Side-chain variants of a minibinder against a DUF1491 family protein

A binder at this site must cover nonpolar side chains on a helix and an adjoining N-terminal loop while accommodating the charged residues and exposed backbone among them. The target is a DUF1491 family protein from Alphaproteobacteria, and the binder is a 78-residue helical minibinder. All structures and binding changes described here are computed, not measured.

Target sequence: MSEPRLKSEIWVKAHIRICMVAGAYAVVVRKGDPDAGDILLKLNDLAGGFEVLARATDAKGARVWLRVTGPAPVKEADAEAAIARRLSRDPDLWVIEIEDRARRAFLGDPIADTSLPPGGALR

Starting binder sequence: SEEDEAAAEVFNDLFAKALDDDEGLIQLIEYLEENPFSKKVVDVFYAILEQFRKSFEDLPSYEKVMELLERLRERLSQ

Folding the sequences together gives this model.
Amino acid sequence: MSEPRLKSEIWVKAHIRICMVAGAYAVVVRKGDPDAGDILLKLNDLAGGFEVLARATDAKGARVWLRVTGPAPVKEADAEAAIARRLSRDPDLWVIEIEDRARRAFLGDPIADTSLPPGGALR
Amino acid sequence: SEEDEAAAEVFNDLFAKALDDDEGLIQLIEYLEENPFSKKVVDVFYAILEQFRKSFEDLPSYEKVMELLERLRERLSQ
């Protein structure tokens, strides 16, 4: 049953370290299920702009991140509303906030716009 | 498989330890040298450690663990 993977808690710890090494402050703002909780990233540009990324799998089974707030930054209230809607459906989610002027997420997997068709080139 | 599950548990423990110091990578090298693994498991370990290179690349044992995984991947591809 279990394919090799990192537990969510360990992934979160490792990712926060990547952000800190790159000079971007990152914190857990909501703890999720430590084994398998999915992850939301709240990107804060320190100028009132926010984005929310959710971890997903594309049509080919590859790991991607979806920008659930759309292609442009939103204000904090809109980001919090997006997070709240997802938490209402999945209370096991982690929420990690990353503070970076360029809204970098420091991810190895590609970030996809929610407007891209399923199975499109997401890399 | 039951063997893959056991390997994943050990890897998670040693990966987490390696976030704190090099000892986790030293123990991971020993584990990789002392046990057989499927190609799938070795491919996943390599991919995870490469994804998190920035967390580990300054540790003395990082390049050794990556070299070992590359050798295992090559051997198991034949």

The binder meets the target with helices 1 and 3. Each candidate is made from, and compared with, the best design so far, called the reference. All edits are in the binder.

(1) L19→Y, in helix 1, is predicted to weaken binding greatly. The leucine lies against target K13 and A14, and its backbone hydrogen-bonds to target R17. With tyrosine, the binder cannot be placed reliably, possibly because the larger ring fits poorly against the target helix. The starting design remains the reference.

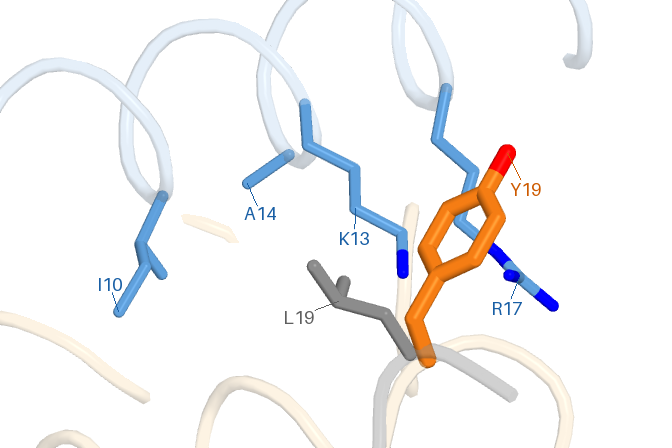
L19→Y overlaid on the earlier pose, with the old side chain gray, the new one orange, and target I10, K13, A14 and R17 blue. The close-ups each come from a single predicted structure, whose polar contacts are dashed; a bond that most other predictions lack is treated as absent in the text.

(2) F15→K + F45→Q is predicted to bind far worse. F15, in helix 1, covers target L6, I10 and A14, whereas F45, in helix 3, only grazes target P4. No dependable binding mode emerges. A charge on the nonpolar patch is the likelier cause, although the edits are not separated. Neither is kept.

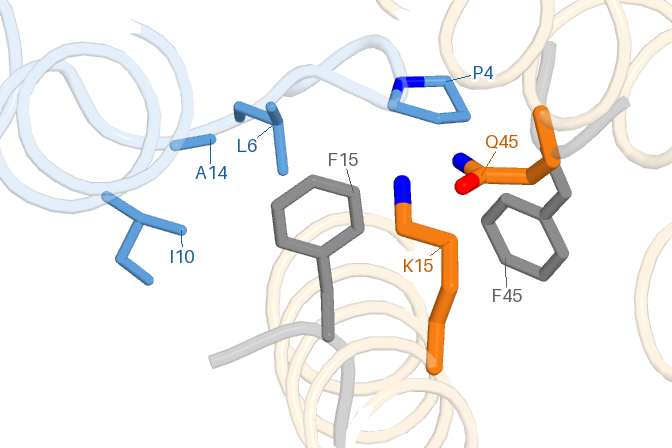
F15→K + F45→Q overlaid on the earlier pose, with target P4, L6, I10 and A14.

(3) A16→D, in helix 1, is expected to enhance affinity substantially. The alanine touches target I10; aspartate preserves that contact and adds a salt bridge to target K13, which also pairs with binder D20. The extra charge pairing plausibly explains the gain in this background. This candidate becomes the reference.

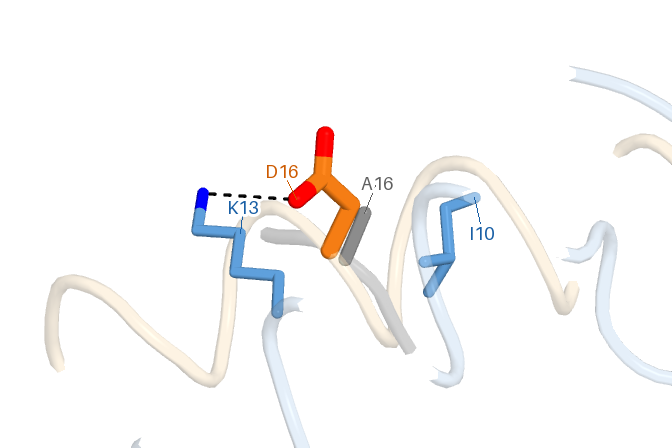
A16→D beside target I10 and K13.

(4) D16→M comes out far behind in the prediction. Methionine still reaches target I10, but its uncharged side chain cannot pair with target K13. A longer nonpolar group apparently offers nothing to compensate, and D16 stays.

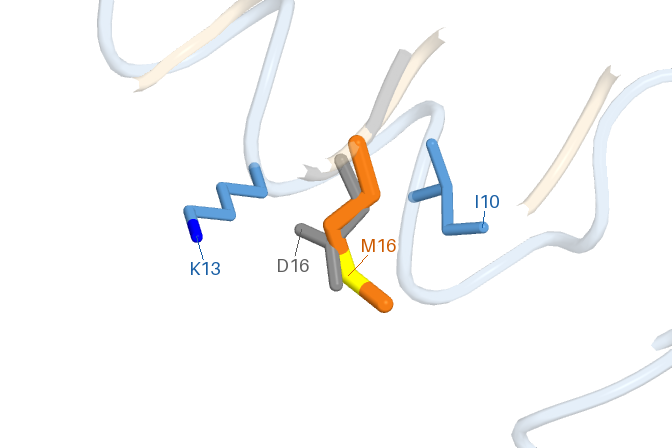
D16→M beside target I10 and K13.

(5) F52→V, in helix 3, is predicted to be strongly deleterious. In the reference, the ring spans target W11, A14, H15 and I18. The valine candidate has no trustworthy placement, which suggests that a short, branched side chain cannot cover this broad surface. F52 is retained.

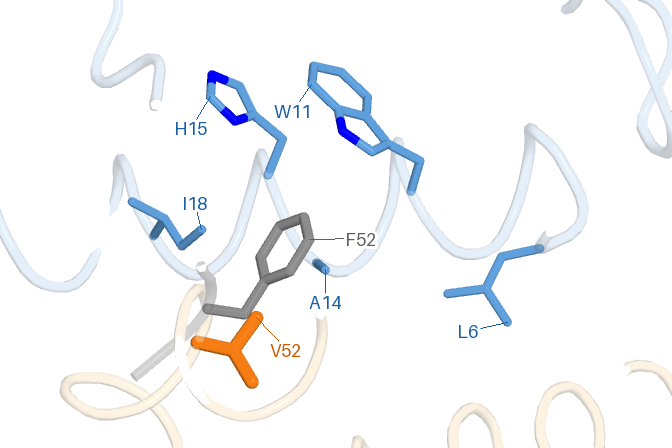
F52→V with target L6, W11, A14, H15 and I18.

(6) N12→H + F15→V is expected to reduce affinity sharply. N12, in helix 1, hydrogen-bonds to the backbone of target R5 and K7 and touches L6 and I10, next to the patch under binder F15. The new complex is too uncertain to interpret. Disturbed hydrogen bonding, reduced nonpolar coverage or both could be responsible, and the pair is dropped.

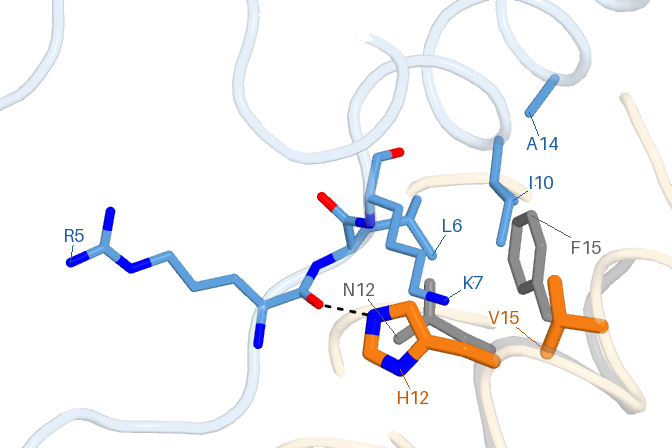
N12→H + F15→V with target R5, L6, K7, I10 and A14.

(7) V44→A, in helix 3, is predicted to be neutral. Both side chains rest against target P4, so a single methyl group seems sufficient here. The reference is unchanged.

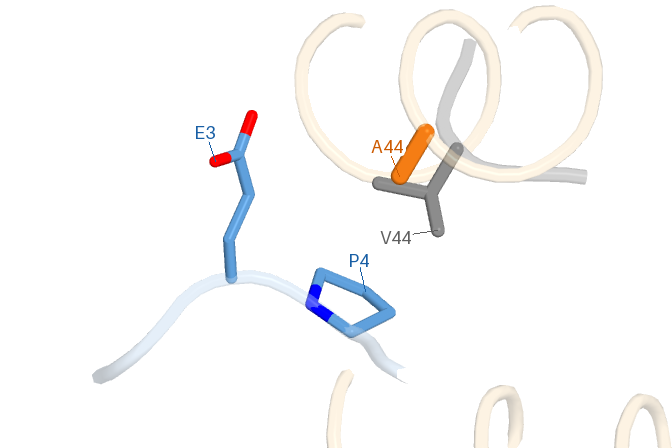
V44→A near target E3 and P4.

(8) V44→A + K54→P is predicted to strengthen binding. A44 keeps the contact with target P4. Farther along helix 3, K54 only brushes target I18 and V21, whereas proline settles against I18; binder K40 also gains contact with target E3. Since V44→A alone is neutral, the proline probably supplies the gain, through nonpolar contact or by reshaping the local backbone. Both edits are carried forward.

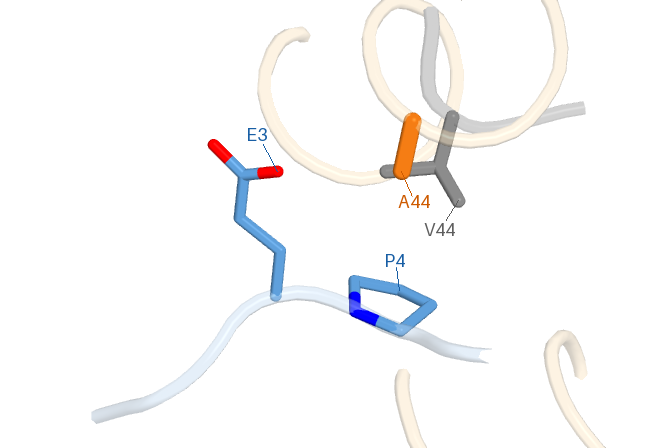
V44→A, from the paired edits, near target E3 and P4.

(9) L19→Y, applied to the updated reference, is predicted to bind much worse. Tyrosine keeps the leucine's interactions and also leans on target R17. Elsewhere, however, binder D20 loses its salt bridge to target K13, and binder K40 and I48 lose contact with target E3 and R5, respectively. The bulkier ring appears to fit only at the expense of the wider interface, consistent with candidate 1. L19 stays.

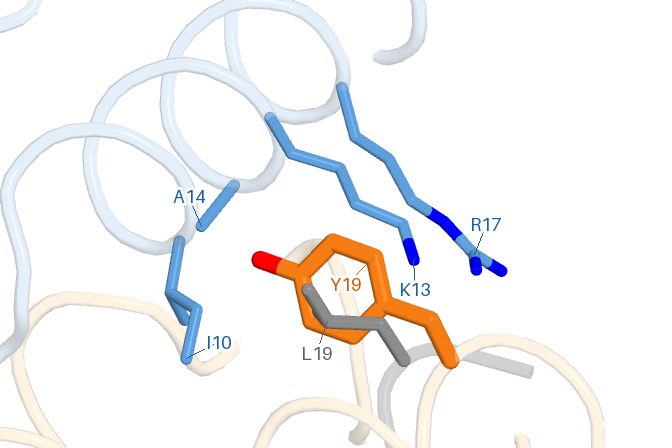
L19→Y with target I10, K13, A14 and R17.

(10) D20→Q + F52→G is predicted to weaken binding severely. Glutamine removes a helix 1 charge that pairs with target K13, and glycine removes the ring covering target L6, W11, A14, H15 and I18. The prediction settles on no convincing arrangement. Candidate 5 suggests that losing the ring could suffice, leaving the cost of D20→Q unknown. Neither edit is adopted.

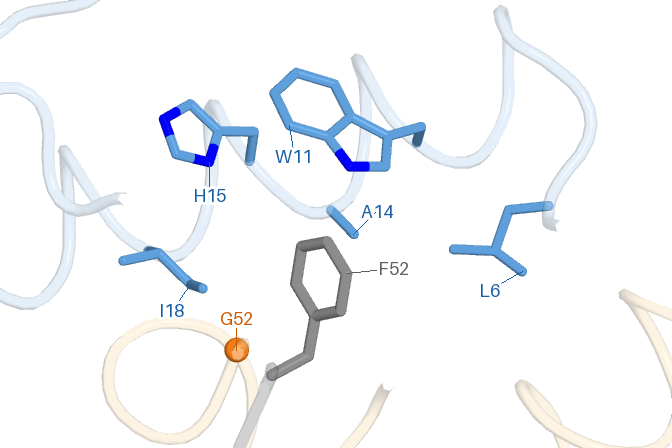
F52→G overlaid on the earlier pose, with target L6, W11, A14, H15 and I18.

(11) E9→F + F45→L comes out behind in the prediction. E9, in helix 1, forms a salt bridge with target K7, while phenylalanine there finds no lasting partner. L45 meets target P4 more fully than F45 does, but binder I48 loses contact with target R5. The lost interactions may outweigh the added packing, and the reference stands.

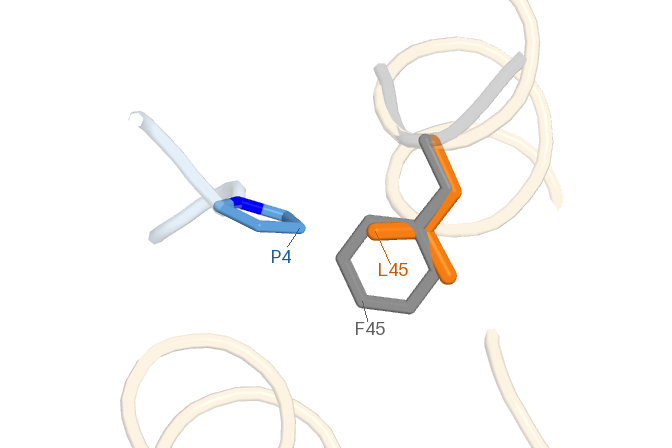
F45→L beside target P4.

(12) F15→R + K40→R is expected to reduce affinity greatly. The binder shifts to a different pose, involving the target's C-terminal tail. R15 hydrogen-bonds to the backbone of target T114 instead of covering L6, I10 and A14. R40 trades target E3 for the stretch from L116 to L122, with hydrogen bonds to the backbone of P117, G119 and G120. These contacts apparently do not compensate for the original ones, and both edits are discarded.

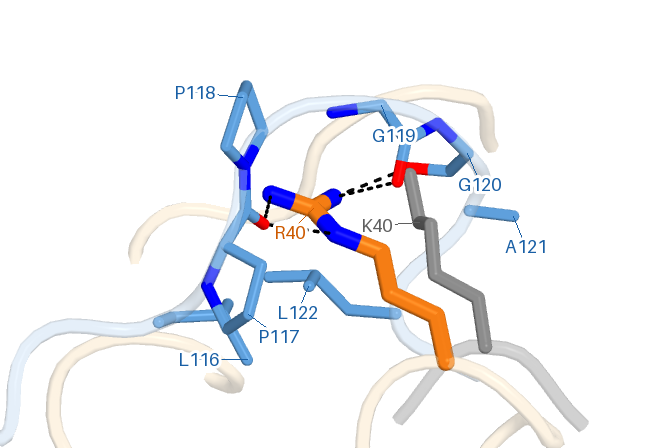
K40→R with the old binder overlaid on the new pose, beside target residues L116 through L122.

(13) S55→V + E67→A is predicted to be beneficial. In the reference, S55 of helix 3 touches target R17; valine extends this contact to target I18, and binder N12 additionally rests against target K7. Position 67, in helix 4, has no consistent target contact before or after. Better nonpolar coverage by valine is a plausible explanation, although neither edit is tested alone. Both enter the reference.

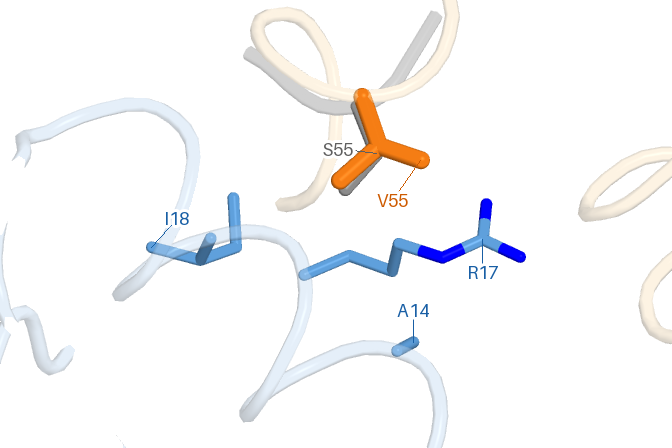
S55→V with target A14, R17 and I18.

(14) N12→L + I48→L is predicted to be highly deleterious. L12 touches target R5 and L6, but its side chain cannot make the asparagine's hydrogen bonds to the loop backbone. In helix 3, L48 keeps target L6 and loses R5. The salt bridge from binder E9 to target K7 also disappears, as do the contacts of binder F11 with target L6 and binder F15 with target A14. N12 may hold helix 1 in register, though I48→L could share the blame. The pair is rejected.

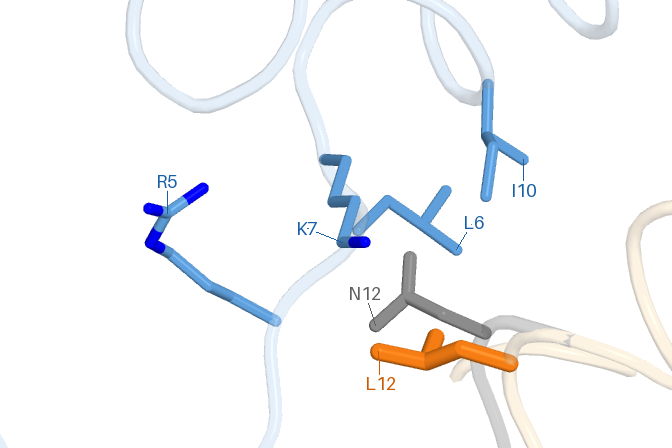
N12→L with target R5, L6, K7 and I10.

(15) E9→L + N12→D is predicted to bind worse. L9 only skims target K7, forfeiting the salt bridge. D12 remains against target L6, K7 and I10 but loses the backbone hydrogen bonds, perhaps because aspartate lacks the amide's donor group. Binder Q51 gains contact with target G108, while binder I48 and F52 lose target R5 and L6, respectively. The cost cannot be assigned to either edit, and neither is kept.

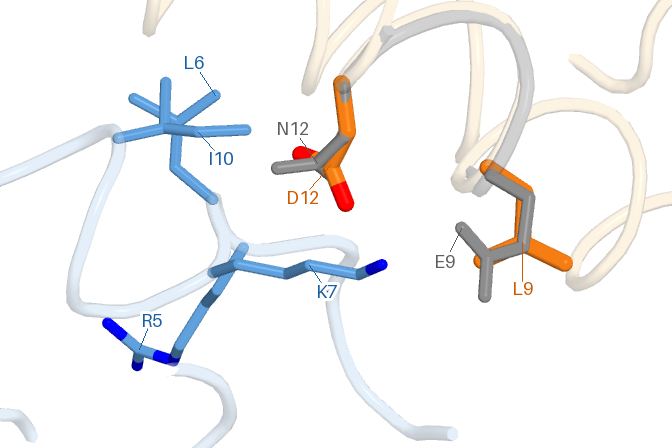
E9→L + N12→D with target R5, L6, K7 and I10.

(16) D16→A is predicted to leave binding essentially unchanged. Alanine retains the contact with target I10 and gives up the salt bridge to K13. The contacts do not explain why this matters so little, given candidates 3 and 4; the edits adopted since may have made the bridge dispensable. The reference keeps D16.

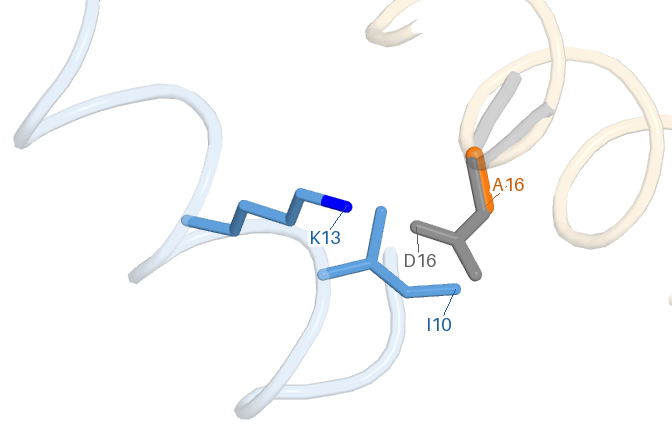
D16→A beside target I10 and K13.

The best design overall is candidate 13, which carries A16→D + V44→A + K54→P + S55→V + E67→A. Its interface is modelled with confidence, and it is predicted to bind far better than the starting design.

Final binder sequence: SEEDEAAAEVFNDLFDKALDDDEGLIQLIEYLEENPFSKKVVDAFYAILEQFRPVFEDLPSYEKVMALLERLRERLSQ

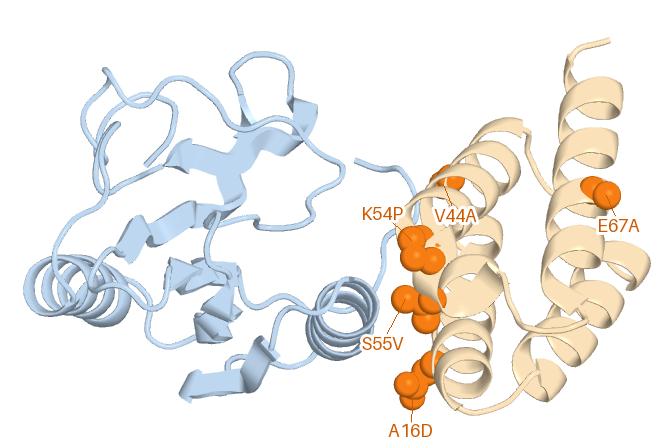
The final complex, with the target pale blue, the binder pale orange, and side chains that differ from the start as orange spheres.

The predictions favor a closely fitted nonpolar center: binder F52 over target L6, W11, A14 and I18, binder F15 over target L6, I10 and A14, and binder L19 against target K13 and A14. They disfavor a small side chain at position 52 and tyrosine at 19. Smaller or positively charged replacements for F15 also fare poorly, although always alongside another edit. Toward the edges, compact nonpolar residues appear suitable, with binder P54 and V55 against target I18, and either alanine or valine at position 44 against target P4.

Around this center, the favored designs keep an asparagine at binder position 12 to hydrogen-bond with the target's loop backbone. They also face the target's basic residues with acidic ones: binder E9 opposite K7, D20 opposite K13 and R17, and D16 opposite K13. The evidence for N12, E9 and D20 comes only from paired edits, and the benefit of D16 depends on the background. On balance, the predictions argue against trading these polar partners for large hydrophobic side chains.